Biochemist: The target is a bacterial fasciclin domain-containing protein, possibly just one domain of it: MGFGLVSTSPSEAATKKHHRHHHHTAACNHLGNGIVGVASKNKDLTTTVTAIKKAGLVGALSGPGPLTVFAPTNEGWAKMPKDQREGLMNDPKRLKDVLTYHVVKGKFDAAALDGKRSIKTLEGQDLMLDNKDGKLIVDGCIVTTPDVKTSNGIVHLIDAVAMPERGK

The starting binder is a nanobody: DVQLVESGGGLVQAGGSLGLSCAASGTTYYVIFMGWYRQAPGKQREMVATSTPSGITEYADSAKGRFTISRDNAKNTVYLQMNSLKPEDTAVYYCNYVTRQAGFPRQHYWGQGTQVTVSS

Computed backbone of the complex, before any changes:
């Protein structure tokens, strides 16, 4: 019975514990430099952060990435009729589909997005890209603040909620 | 609702040119992209060319180098200039507008089509 595959000292366990530590400890409050942490500090993104929590996406958006997130501002959410917005916020499965439609694998700053026709989302459908009057357009939503850098990706603030197609 | 009116179709000899236009009325919140599709007898409708409002385009392989999509955003009109036409370009050509309203999925609008016939 030689050495098993589990041959760790306390110091080695301490250096490797971050993956178990994150999975076993409370919320990612100490990911202040990641997407969720940066979004949580932005007063214009409180509704989006609430939606991320309600959809159970904090863990997914706190991973190593890189991820690019198109985050609707509070004004962007307010463009949705109140009953529709509240109905969406109270339907975690549908909310997850809508929010993952705002998430792209990879690190795409505004320059990397310029001139692209479309980009595939985690939800599976494409966002359609354009540039109008010097502003990046994502699925008809205007990017109001591009290139918010985080430790695990980029956040672009948008002026409306993009909605994936249903059916087909 | 959005209504689309195509014009410019007709009969043309092979090697000739034809320009299509499509005027949109009743436009809603945002136009995401616009384009032209075609359907030949016994075939499925296929993309020919699309454009975003800013002019980011995509062409089917069969159209590249011969067809040019353009638009006049102020008139809500999209155009397809077709050059070096071949008999296999014979089809009904449909314009397509795709729009977004805040908080709603994309909506596709189609015209009734305009016939293009290319004689050999």
């Amino acid at each position: 019975m030689g050495f098993g595959l589990v041959s760790t000292s306390p110091s080695e366990a301490a250096t490797k514990k971050h993956h178990r530590h994150h999975h076993h400890t409370a919320a990612c409050n100490h990911l202040g430099n990641g997407i969720v942490g940066v979004a949580s500090k932005n007063k214009d993104l409180t509704t989006t952060v609430t939606a991320i929590k309600k959809a159970g996406l904090v863990g997914a958006l706190s991973g190593p990435g890189p991820l690019t997130v198109f985050a609707p501002t509070n004004e962007g959410w307010a463009k949705m009729p109140k009953d529709q917005r509240e109905g969406l916020m109270n339907d975690p499965k549908r909310l997850k589909d809508v929010l993952t439609y705002h998430v792209v694998k990879g690190k795409f700053d505004a320059a990397a997005l310029d001139g692209k026709r479309s980009i595939k989302t985690l939800e599976g459908q494409d966002l359609m890209l354009d540039n109008k009057d010097g502003k990046l357009i994502v699925d008809g939503c205007i990017v109001t603040t591009p290139d918010v850098k985080t430790s695990n990706g980029i956040v672009h603030l948008i002026d409306a909620v993009a909605m994936p197609e249903r059916g087909k | 609702d959005v209504q689309l009116v195509e014009s410019g179709g007709g009969l043309v000899q092979a090697g000739g040119s034809l320009g299509l236009s499509c005027a949109a009325s009743g436009t809603t919140y945002y136009v995401i992209f616009m384009g032209w599709y075609r359907q030949a007898p016994g075939k499925q409708r296929e993309m020919v060319a699309t454009s975003t409002p800013s002019g980011i385009t995509e062409y089917a392989d069969s159209a590249k180098g011969r067809f040019t999509i353009s638009r006049d955003n102020a008139k809500n009109t999209v155009y397809l200039q077709m050059n070096s036409l071949k008999p296999e370009d014979t089809a009904v050509y449909y314009c397509n507008y795709v729009t977004r309203q805040a908080g709603f999925p994309r909506q596709h609008y189609w015209g009734q089509g305009t016939q293009v016939t290319v004689s050999s």

Where does it sit?

Structural biologist: On a surface that includes target strand residues Q125 to K132, helix residues K79, Q84 and Y101, and loops around R117, D139 and E165. Numbering is sequential along each chain, not an antibody scheme. All structures and outcomes here are computed, and none has been measured.

Biochemist: What do F104→Y and R106→Y do together in the binder's CDR3?

Structural biologist: Predicted binding is much weaker. Binder F104 originally rests against target Q84, while binder R106 forms salt bridges with target D139 and E165 and hydrogen bonds with Y101 and the D126 backbone. The variant cannot be placed reliably, so its contacts are unknown.

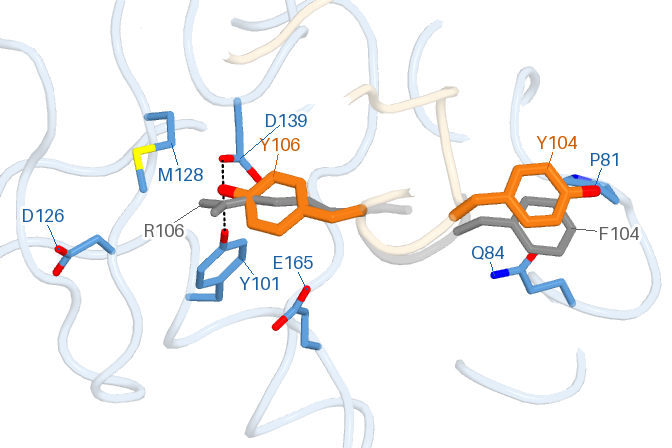
F104→Y and R106→Y near target Q84, D139 and E165, with old side chains gray, new ones orange and target residues blue. Dashes in these pictures mark polar contacts in a single prediction; the discussion ignores those that don't recur across predictions.

Biochemist: And G103→L, in the same loop?

Structural biologist: The calculation disfavors it. Leucine contacts target K79 and M80, but the glycine's backbone hydrogen bond to target Q84 disappears. The loop may need glycine's conformational freedom here.

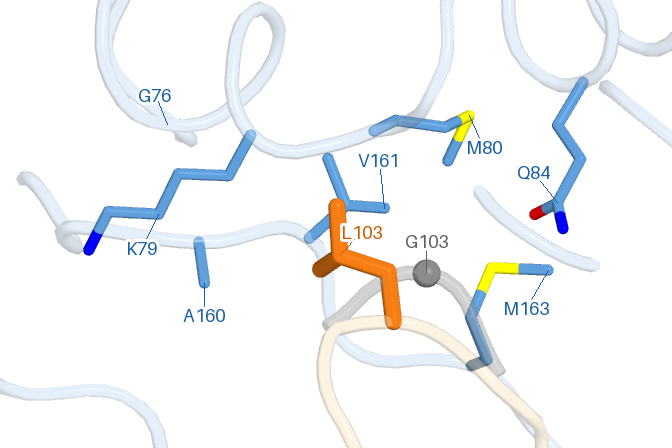
G103→L with target K79, M80 and Q84.

Biochemist: What about T52→S with I56→T in CDR2?

Structural biologist: Predicted binding is weaker. Serine preserves the hydrogen bond to target D130, but threonine at 56 gives up isoleucine's packing against target G115 and R117. Binder S54 also loses its backbone bond to D130. Reduced packing is a plausible cause, though neither change is isolated.

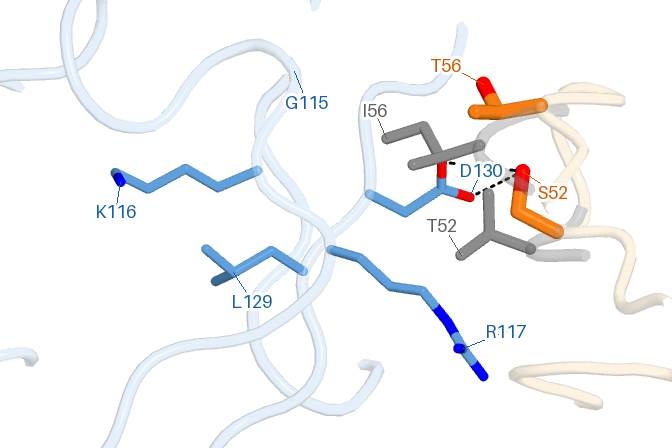
T52→S and I56→T with target G115, R117 and D130.

Biochemist: Suppose F104→Y comes with H108→T in CDR3.

Structural biologist: That pair is favored by the calculation and becomes the baseline. Tyrosine lies against target Q84, as phenylalanine did. Where histidine only grazed target E165, threonine hydrogen-bonds to it through both backbone and side chain, and binder P105 now contacts it too. A short hydroxyl side chain seems to suit that carboxylate.

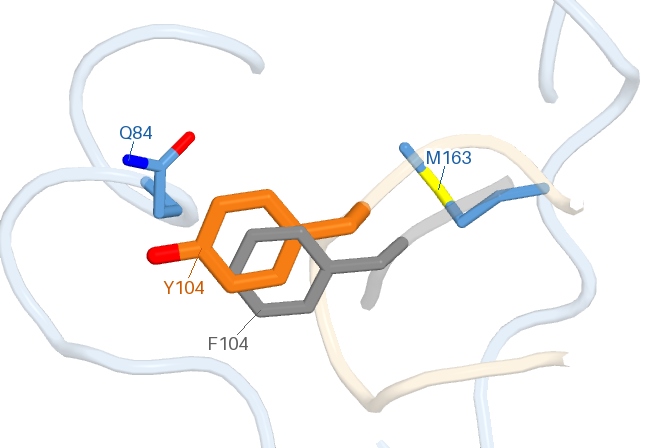
F104→Y with target Q84 and M163.

Biochemist: And R106→Y alone, on that baseline?

Structural biologist: It is strongly disfavored by the calculation. No dependable binding arrangement emerges. Tyrosine cannot reproduce arginine's salt bridge to target D139, and probably fits poorly among its other target partners, Y101, D126 and M163.

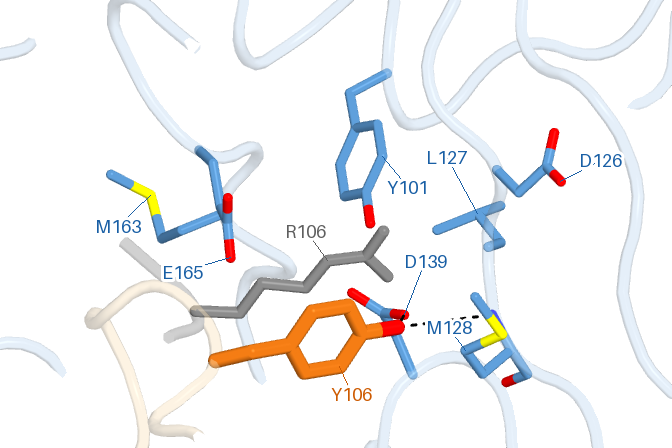
R106→Y with target Y101, D126, D139 and M163.

Biochemist: What happens with E58→R in CDR2?

Structural biologist: Predicted binding becomes far weaker. Glutamate forms a salt bridge with target R117, whereas arginine puts a positive charge beside it, presumably causing repulsion. Farther away, binder P105 and R106 also lose contacts.

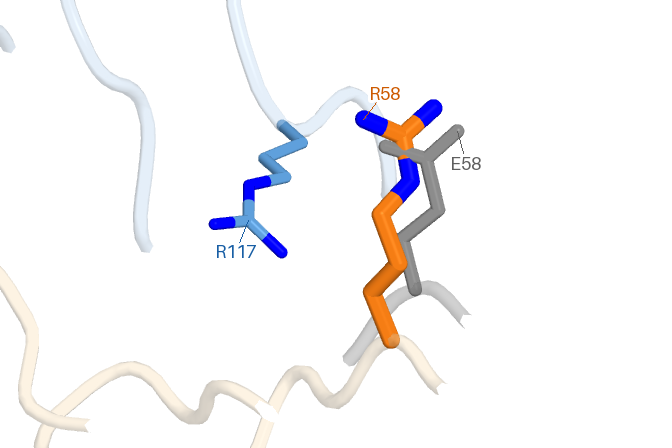
E58→R with target R117.

Biochemist: How about Y30→Q in CDR1 with R106→H?

Structural biologist: This variant is disfavored by the calculation. Glutamine retains little of tyrosine's contact with target G140. Histidine keeps the hydrogen bond to target Y101 but loses the D139 salt bridge and the bonds to D126 and M163, as might be expected of a shorter, mostly neutral residue.

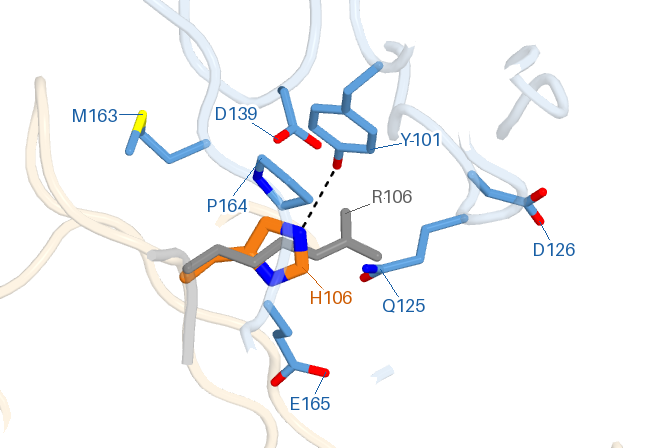
R106→H with target Y101, D139 and E165.

Biochemist: And P53→V in CDR2?

Structural biologist: Predicted binding is much weaker. Proline only brushes target D130, and valine adds a backbone hydrogen bond to it. Other contacts shift: binder R100 gains a salt bridge to target D139, while binder R106 loses its bond to target Y101. Proline's rigidity may matter more than direct contact.

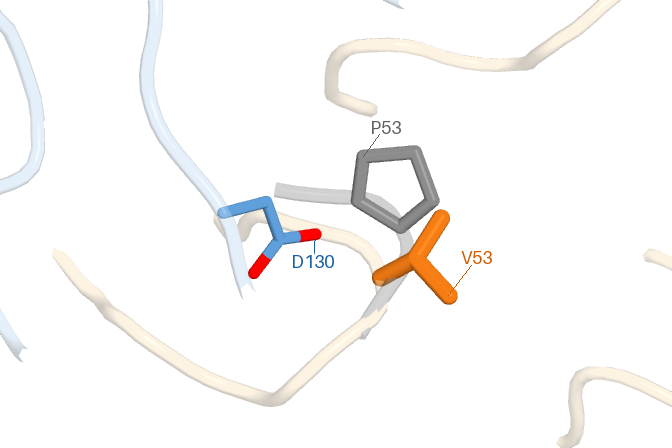
P53→V with target D130.

Biochemist: What does A102→W do in CDR3?

Structural biologist: Predicted binding is essentially unchanged, so alanine stays. Tryptophan keeps the contact with target K79 and also reaches A160, but the extra surface brings no evident benefit.

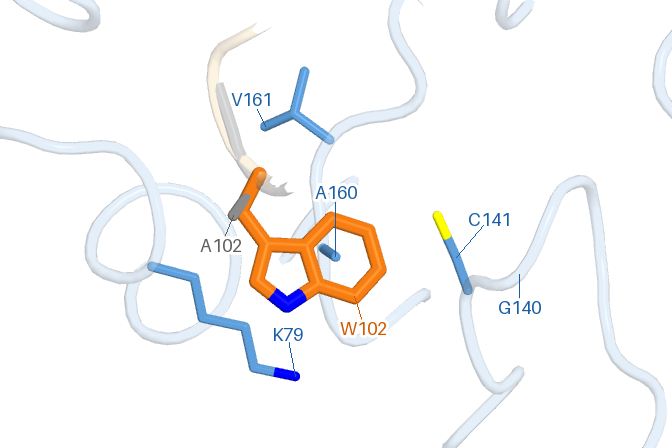
A102→W with target K79 and A160.

Biochemist: What about P53→H with P105→L?

Structural biologist: The calculation disfavors the pair. Histidine gains a backbone bond to target D130, but in CDR3 leucine abandons proline's packing against target E165 and R166. Binder Y104 also shifts from target Q84 to M80 and P81. Either proline could be helping to shape its loop.

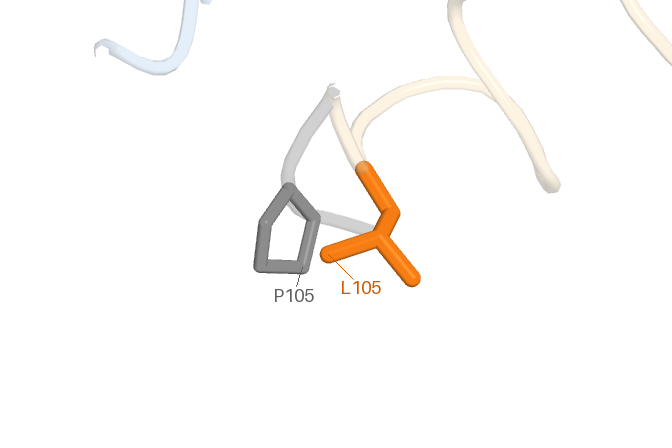
P105→L, with the old binder overlaid on the new pose and no target residue near enough to draw.

Biochemist: And Y30→R with S54→H?

Structural biologist: Predicted binding is stronger, and both enter the baseline. In CDR2, histidine keeps serine's hydrogen bonds to target D130 and trades a bond to the N131 backbone for packing against D130, N131 and K132. Arginine hardly meets target G140, where tyrosine rested. The contacts point toward histidine, but the credit cannot be separated.

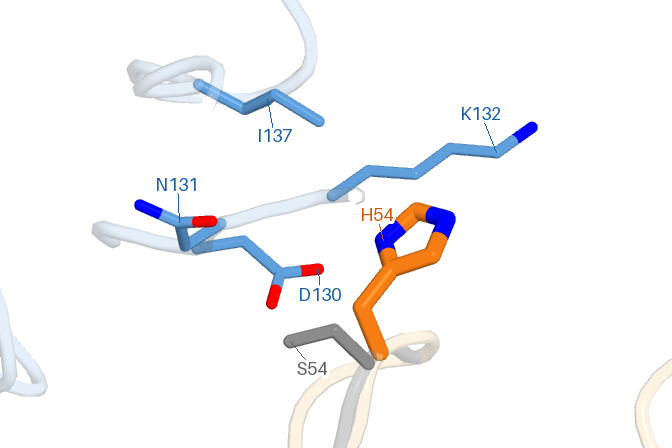
S54→H with target D130, N131 and K132.

Biochemist: How does P53→S with V98→T fare?

Structural biologist: It is heavily disfavored by the calculation. Serine makes the backbone bond to target D130, while in CDR3 threonine loses valine's contact with target M128. A looser CDR2 and a polar group replacing a methyl near methionine could both contribute.

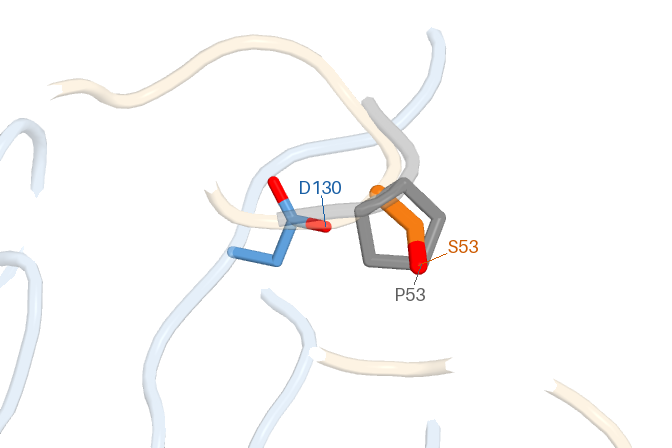
P53→S with target D130.

Biochemist: What happens with E58→W?

Structural biologist: The calculation favors it, and it joins the baseline. The salt bridge to target R117 goes, but tryptophan lies against K116 and R117 and hydrogen-bonds to the G115 backbone. Its broad ring and NH group appear to offer more than the charge pair did, even though binder H54 loses its backbone bond to target D130 and binder V98 leaves target M128.

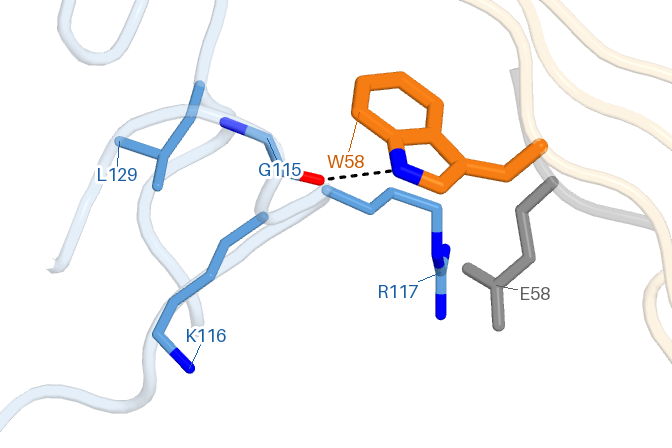
E58→W with target G115, K116 and R117.

Biochemist: And H54→S with T108→S?

Structural biologist: Predicted binding is far weaker. Serine at 54 makes extra hydrogen bonds but lacks histidine's packing against target D130 and K132. At 108, only the backbone bond to target E165 survives, and binder W58 loses its bond to target G115. Both smaller side chains may fit less snugly.

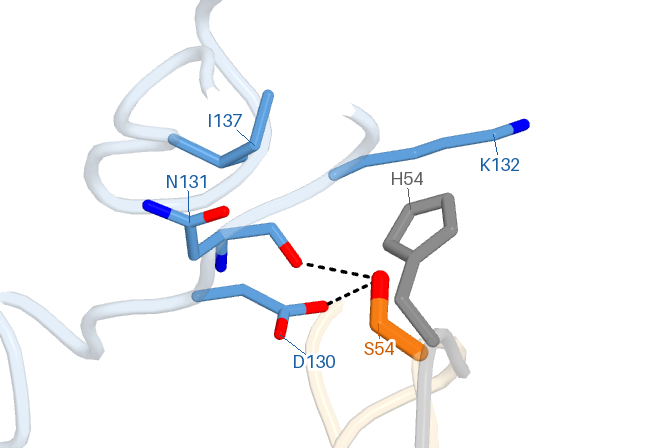
H54→S with target D130, N131 and K132.

Biochemist: What about P53→G with Y104→K?

Structural biologist: The calculation strongly disfavors them. Glycine gains the backbone bond to target D130 but probably loosens the loop. Lysine merely skims target Q84 and M163, where the ring sat against Q84, and binder W58 again loses its bond to target G115.

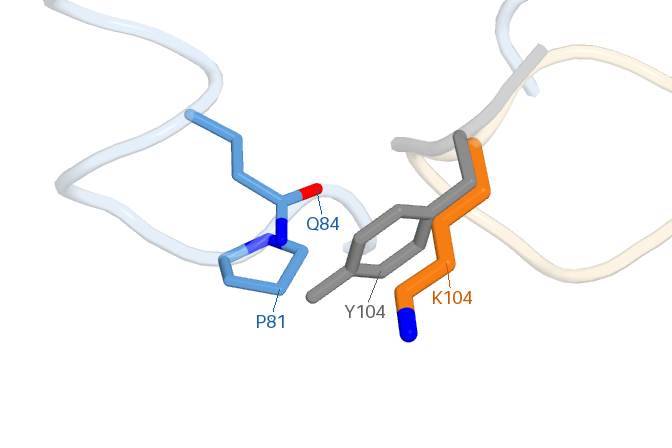
Y104→K with target P81 and Q84.

Biochemist: And Y104→F by itself?

Structural biologist: Predicted binding stays about the same, and tyrosine is retained. Either ring rests against target Q84, so the hydroxyl looks dispensable. That suggests H108→T supplied the earlier gain, although the baseline has since changed.

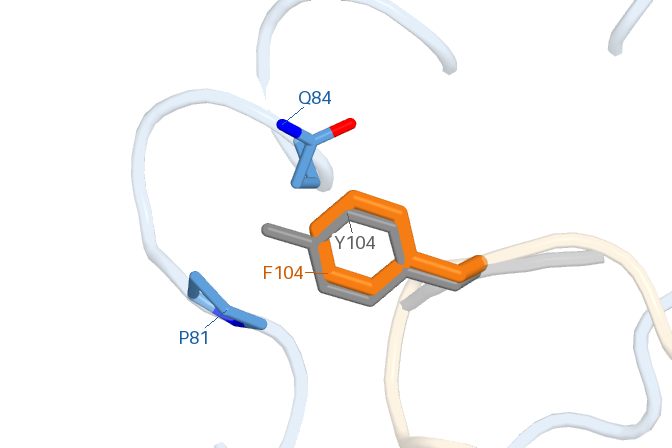
Y104→F with target P81 and Q84.

Biochemist: What do T50→I and H54→R do in CDR2?

Structural biologist: They make predicted binding much weaker. In the baseline, binder T50 has only marginal contact with target R117, and binder H54 fits against target D130 and K132. The variant has no trustworthy placement, so contacts cannot show which change is responsible.

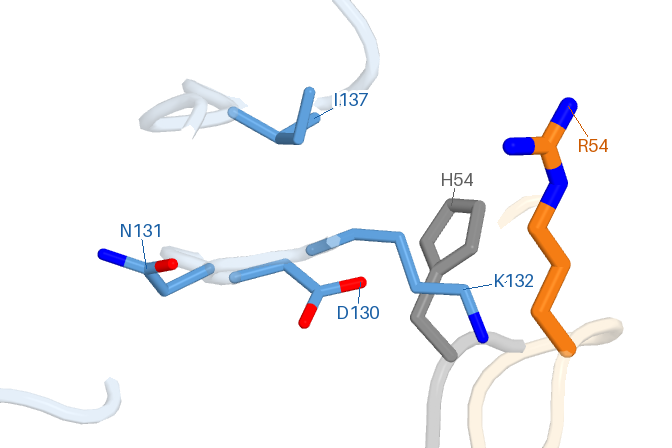
H54→R with target D130, N131 and K132.

Biochemist: Which design comes out best overall?

Structural biologist: The one carrying Y30→R, S54→H, E58→W, F104→Y and H108→T. Its interface is confidently modelled, and its predicted binding is far stronger than the starting design's. Its sequence is: DVQLVESGGGLVQAGGSLGLSCAASGTTYRVIFMGWYRQAPGKQREMVATSTPHGITWYADSAKGRFTISRDNAKNTVYLQMNSLKPEDTAVYYCNYVTRQAGYPRQTYWGQGTQVTVSS

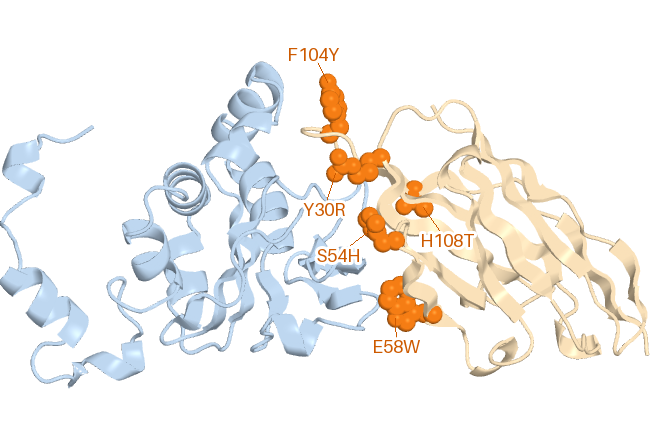
The final complex, with the target pale blue, the binder pale orange and side chains that differ from the start as orange spheres.

Biochemist: So what does this target want from a binder?

Structural biologist: In CDR3, the predictions favor arginine at 106, pairing with target D139 amid a hydrogen-bond network. Around it, they favor glycine at 103 and, mostly on evidence from paired changes, an aromatic ring at 104 against target Q84, with proline at 105 and threonine at 108 against target E165. In CDR2, they favor tryptophan at 58 along target G115 to R117, proline at 53, and probably histidine at 54, which joins binder T52 in bonding to target D130. Binder I32, F33 and R100 also line the interface, but no variant changes them.

The predictions argue against replacing binder R106, placing a positive charge at 58 beside target R117, or trading the proline at 53 for an extra backbone hydrogen bond.